The target was a DUF4844 domain-containing protein from Caulobacteraceae.

Target sequence: MESYLIDPPADVIQRLDDLLATPKFAADGVLYSGIGDQVAREAAEAIVNAAIAKVRDIIGEPTNSTTVLEIFKAGLQRLDLMDTEDRERAACHIEEIMDCIGLESSQGLLNAFVYGFDVSDLAP

Starting nanobody, numbered sequentially along the chain: QVQLVESGGGVVQTGDSLMLSCTVSGHTSSVKAIGWFRQTPRKQREFVAAIKWSTGTTIYGNSVKGRFTVSRDNAKNMVYLRMNSLKPEDTAVYFCAVARAWLDGTVEEERYDYWGQGTQVTVSS

All structures and outcomes here were computed, and none was checked by experiment.

The first step, V107P in CDR3, was predicted to improve binding and was kept. Neither valine nor proline held a lasting contact with the target. Elsewhere, binder Lys52 gained a salt bridge to target Glu95, and binder Leu103 settled against target Ala91. Proline restricts the backbone, so it may have helped indirectly by shaping the loop.

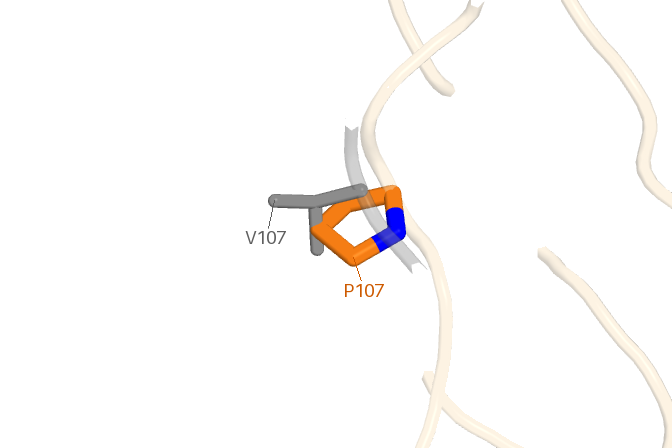
Position 107 in V107P, with the old side chain gray and the new one orange; target residues, blue in these close-ups, are too distant to appear here. In every panel, a dashed line is a polar contact in that particular model; the text follows the consensus of the predictions, so the two can differ.

With S54D in CDR2 and R111S in CDR3, the modelled interface deteriorated sharply, and the pair was dropped. Binder Ser54 had hydrogen-bonded to target Asp99, and binder Arg111 to target Tyr115. The variant could not be placed reliably. Putting a carboxylate beside Asp99 could have caused repulsion, but the two effects were not separated.

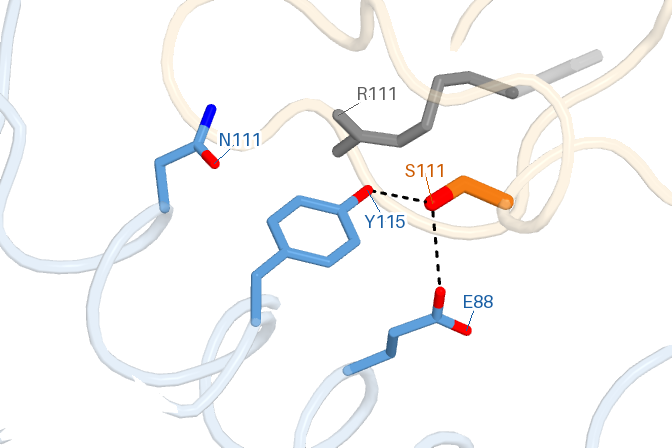
R111S with target Glu88, Asn111 and Tyr115.

D104N in CDR3 was predicted to impair binding severely and was discarded. The binder's aspartate had hydrogen-bonded to target Ser106 and to the backbone of Ser106 and Gly108, while the asparagine variant had no dependable pose. Since the two side chains are similar in size, this target loop probably favors a carboxylate, despite the like charge of target Glu95 nearby.

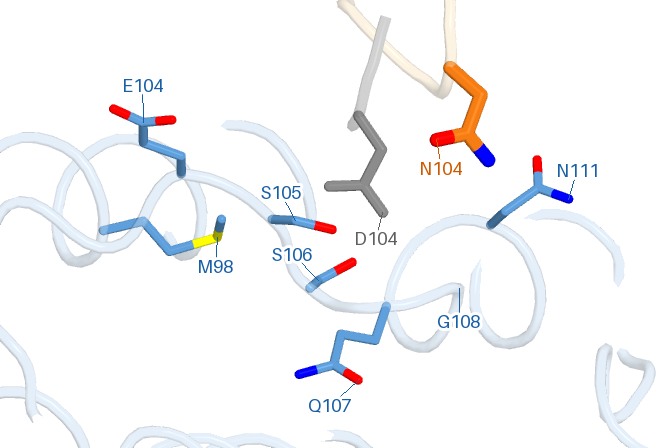
D104N with Met98, residues Glu104 to Gly108, and Asn111 of the target.

Next came T106N and E108M in CDR3, and the modelled interaction got stronger. Neither old residue had engaged the target consistently. In a shifted pose, binder Asn106 hydrogen-bonded to target Asn111 and lay against Val119, while binder Met108 met target Phe117. Binder Lys52 lost its bridge to Glu95. A new polar contact, a new hydrophobic contact and one less negative charge facing an acidic target could all have contributed. Both substitutions joined the parent sequence.

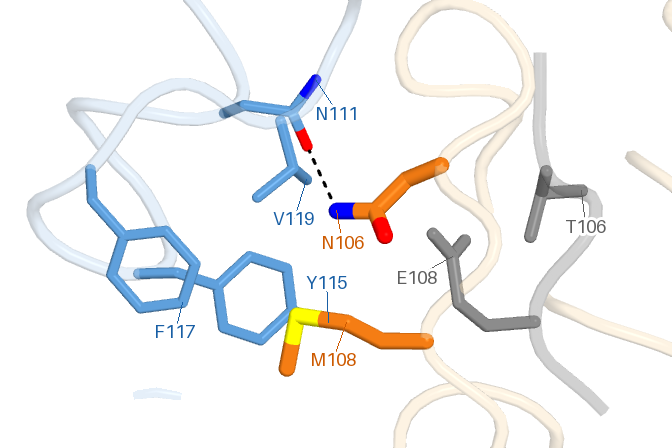
T106N and E108M with target Asn111, Tyr115, Phe117 and Val119.

The modelled interaction got weaker with S54K and M108L, so neither was retained. Binder Lys54 only grazed target Asp99, forming no salt bridge to replace the serine's hydrogen bond. Binder Leu108 lost the methionine's contact with target Phe117, perhaps because its branched side chain has less reach. Either loss may have mattered.

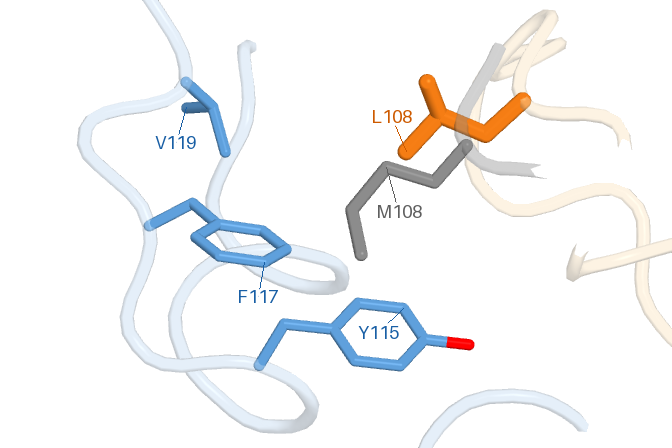
M108L with target Tyr115, Phe117 and Val119.

R100K in CDR3 left predicted binding essentially unchanged, and the parent sequence kept its arginine. That arginine had formed salt bridges with target Glu85 and Glu88 and rested against Leu31. Lysine preserved the Glu85 and Leu31 contacts, giving up the Glu88 bridge but also the unfavorable proximity to target Arg89. Either positive side chain seemed adequate.

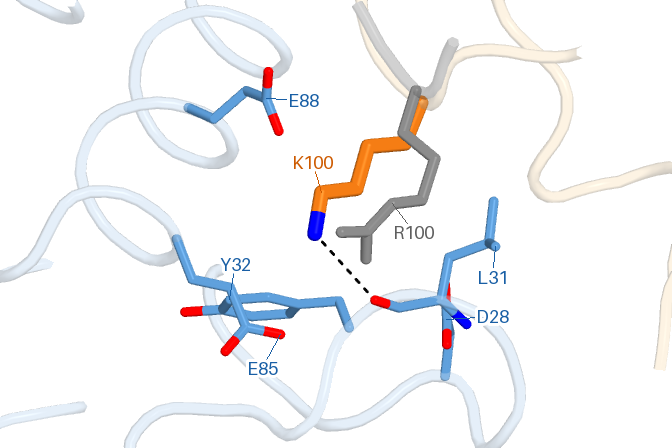
R100K with target Asp28, Leu31, Tyr32, Glu85 and Glu88.

The step combining S54V with D113L in CDR3 made no real difference to the modelled interface and was not carried forward. Binder Val54 could not hydrogen-bond to target Asp99. Binder Leu113 touched target Leu31 as the aspartate had, without placing a negative charge near Glu88. A loss and a gain may have cancelled, but the Ser54 hydrogen bond was apparently dispensable in this combination.

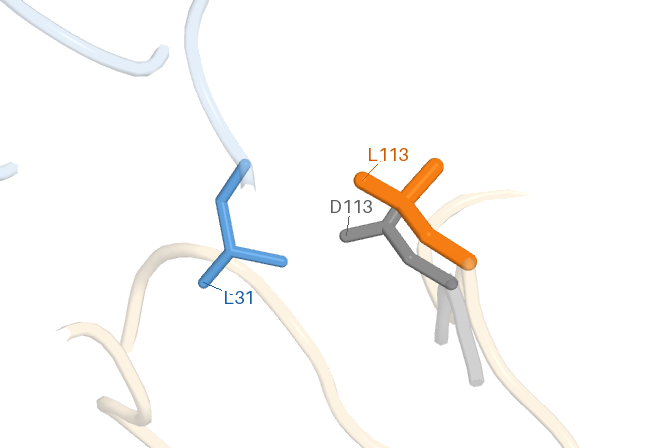
D113L with target Leu31.

N106L made the modelled interaction far weaker and was rejected. The binder's asparagine had engaged target Asn111 and Val119, whereas leucine found no lasting partner and the nanobody adopted a different pose. Threonine had been tolerated here without the hydrogen bond, so a poor fit of the nonpolar leucine may have added to the loss.

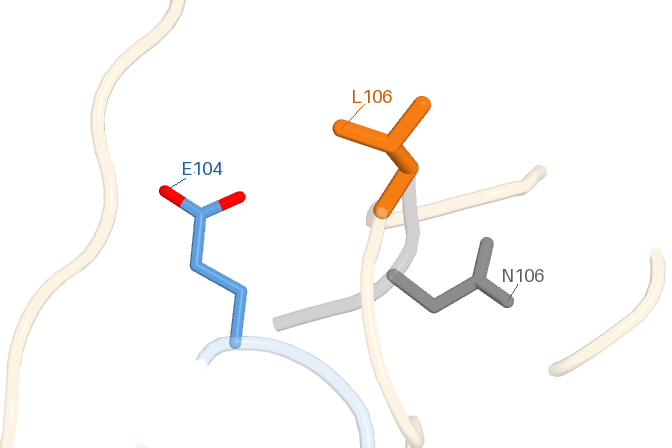
N106L with target Glu104, the old binder laid onto the new pose.

When N106S and P107S were introduced together, the modelled interface deteriorated badly, and the parent sequence stayed as it was. Binder Asn106 had bonded to target Asn111, and Pro107 had brushed target Val119 and Leu122. No trustworthy pose emerged for the variant. Shortening one side chain while freeing the adjacent backbone may have left CDR3 too loose.

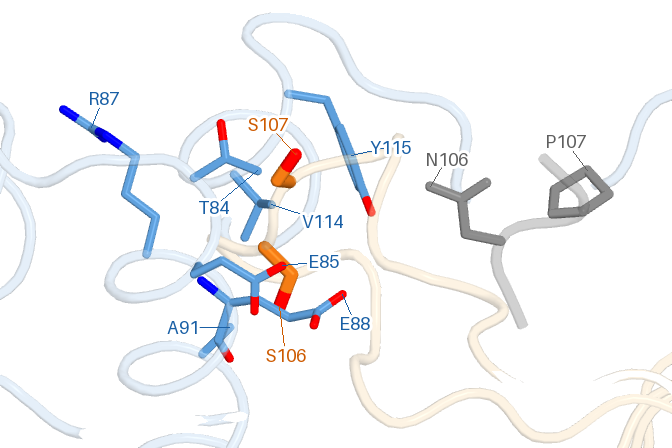
N106S and P107S laid onto the earlier design's pose, with target residues including Glu88, Ala91, Val114 and Tyr115.

A101F with L103Y, both in CDR3, was predicted to impair binding greatly and was set aside. Binder Ala101 had sat lightly against target Glu88 and Glu95. Binder Leu103 had nestled against target Leu110 and Tyr115, its backbone hydrogen-bonded to Glu95 and Asn111. The variant's placement was uncertain, plausibly because two aromatic rings overfilled this closely fitted region.

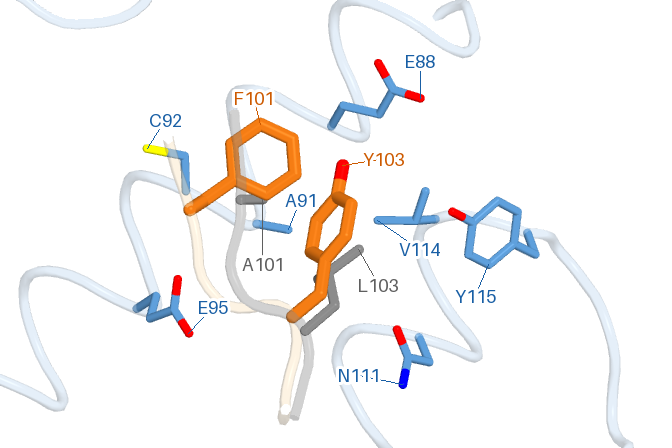
A101F and L103Y with target residues including Glu88, Ala91, Glu95, Asn111 and Tyr115.

D104H caused a steep drop in predicted binding and was also discarded. In the parent sequence, binder Asp104 hydrogen-bonded to target Ser105 and Ser106; with histidine, no convincing complex was found. Like asparagine, histidine lacks the negative charge, which supported the idea that this loop prefers a carboxylate.

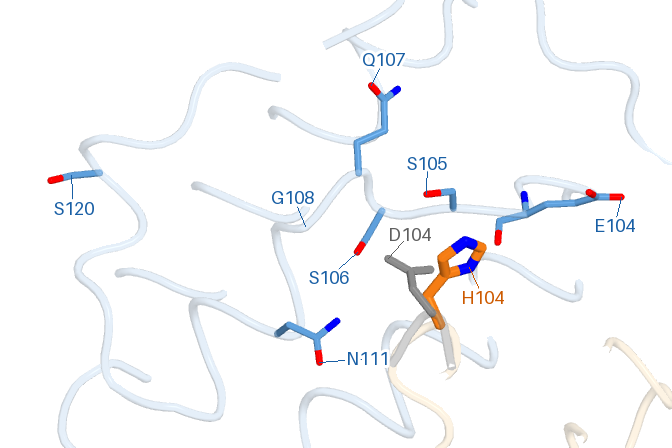
D104H with target residues including Glu104 to Gly108 and Asn111.

Pairing T55P in CDR2 with A101F made the modelled interaction much weaker, and neither was adopted. Binder Pro55 lost the threonine's faint contact with target Asp99. Binder Phe101 did reach target Glu88 and Cys92, but the binder's Ser54 lost its bond to Asp99 and its Lys32 left Cys92. The ring may have displaced its neighbors, or the proline may have distorted CDR2; phenylalanine was never tested alone.

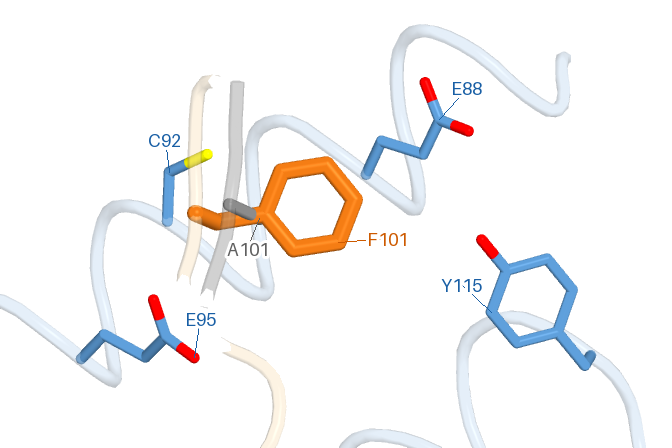
A101F with target Glu88, Cys92, Glu95 and Tyr115.

The modelled interface improved with L103I and D113A, and both entered the parent sequence. Binder Ile103 kept the backbone bond to target Glu95 and the contact with Leu110, and lay against Glu88, Ala91 and Asn111 in place of Tyr115. Binder Ala113 only skimmed target Leu31 but removed a negative charge near Glu88. Better shape matching or reduced repulsion could explain the gain, though removing that charge through D113L, alongside S54V, had brought no net benefit.

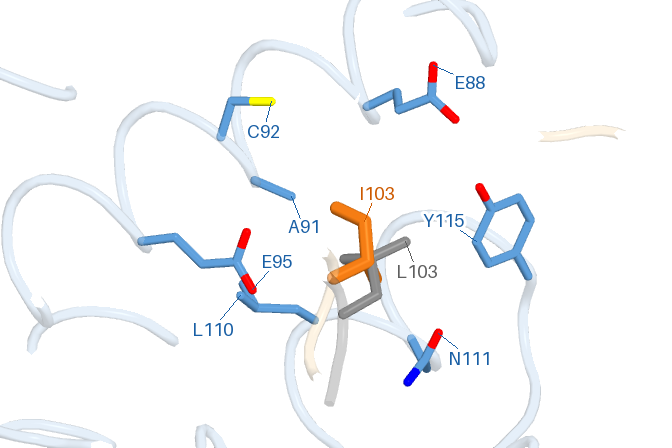
L103I with target residues including Glu88, Ala91, Glu95, Leu110 and Asn111.

T57S in CDR2, together with R111L, was predicted to improve binding, and the pair was kept. Neither residue at binder position 57 had a persistent target contact in this comparison. Binder Arg111 had leaned on target Tyr115, while leucine made only marginal contact with Tyr115 and Glu88. Binder Lys32 regained target Cys92, but the contacts did not really explain the improvement.

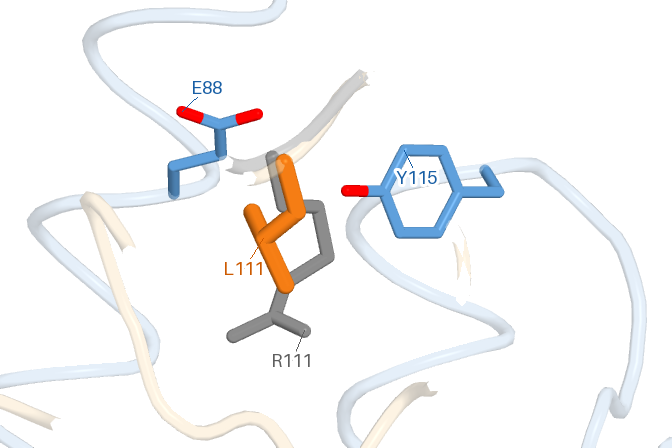
R111L with target Glu88 and Tyr115.

With L111F and Y114P in CDR3, the modelled interface deteriorated markedly, and both were dropped. Binder Phe111 made fuller contact with target Tyr115. However, binder Tyr114 had covered target Val30 and Leu31 and hydrogen-bonded to the Val30 backbone, and proline did none of this. The binder also lost its Lys32 salt bridge to target Glu96 and its Ser54 bond to Asp99. Removing the tyrosine was the likelier cause, though it was not isolated.

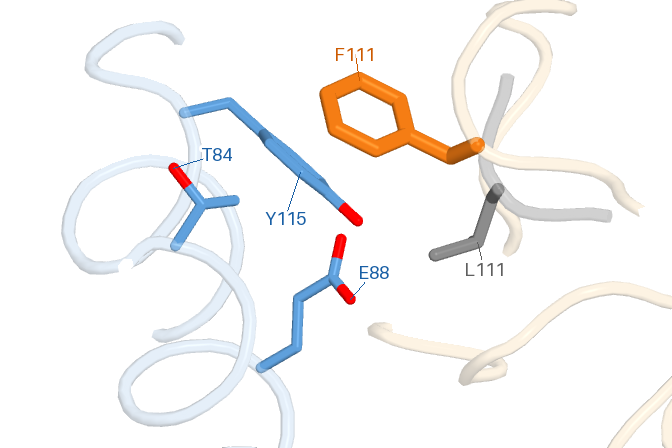
L111F with target Thr84, Glu88 and Tyr115.

The best design overall carried T57S, L103I, T106N, V107P, E108M, R111L and D113A. Its modelled interface was confident, and its predicted binding was far better than that of the starting nanobody.

Final sequence: QVQLVESGGGVVQTGDSLMLSCTVSGHTSSVKAIGWFRQTPRKQREFVAAIKWSTGSTIYGNSVKGRFTVSRDNAKNMVYLRMNSLKPEDTAVYFCAVARAWIDGNPMEELYAYWGQGTQVTVSS

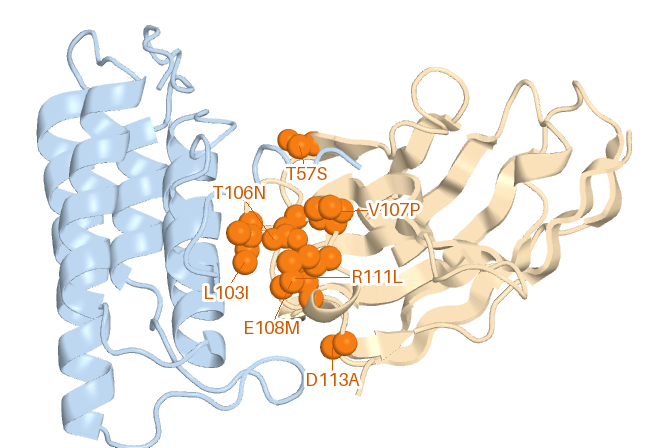
The whole final complex, with the target pale blue, the binder pale orange and the side chains that differ from the start as orange spheres.

Overall, the predictions favored a binder anchored through CDR3. They favored an aliphatic residue at binder position 103 against target Ala91, Leu110 and Val114, with its backbone bonded to Glu95 and Asn111. Next to it, they favored aspartate at 104 for the target loop around Ser106, asparagine at 106 for target Asn111, and proline at 107. Binder Tyr114 covered the target's hydrophobic Val30 and Leu31, while positive side chains at binder positions 32, 52 and 100 matched target Glu96, Asp99 and Glu88. At 100, lysine served about as well as arginine.

The clearest things to avoid were asparagine or histidine at binder position 104 and leucine at 106. On the less certain evidence of paired substitutions, the predictions also favored methionine at 108, and disfavored aromatic rings at 101 and 103, charged residues at 54, and proline at 55 or 114.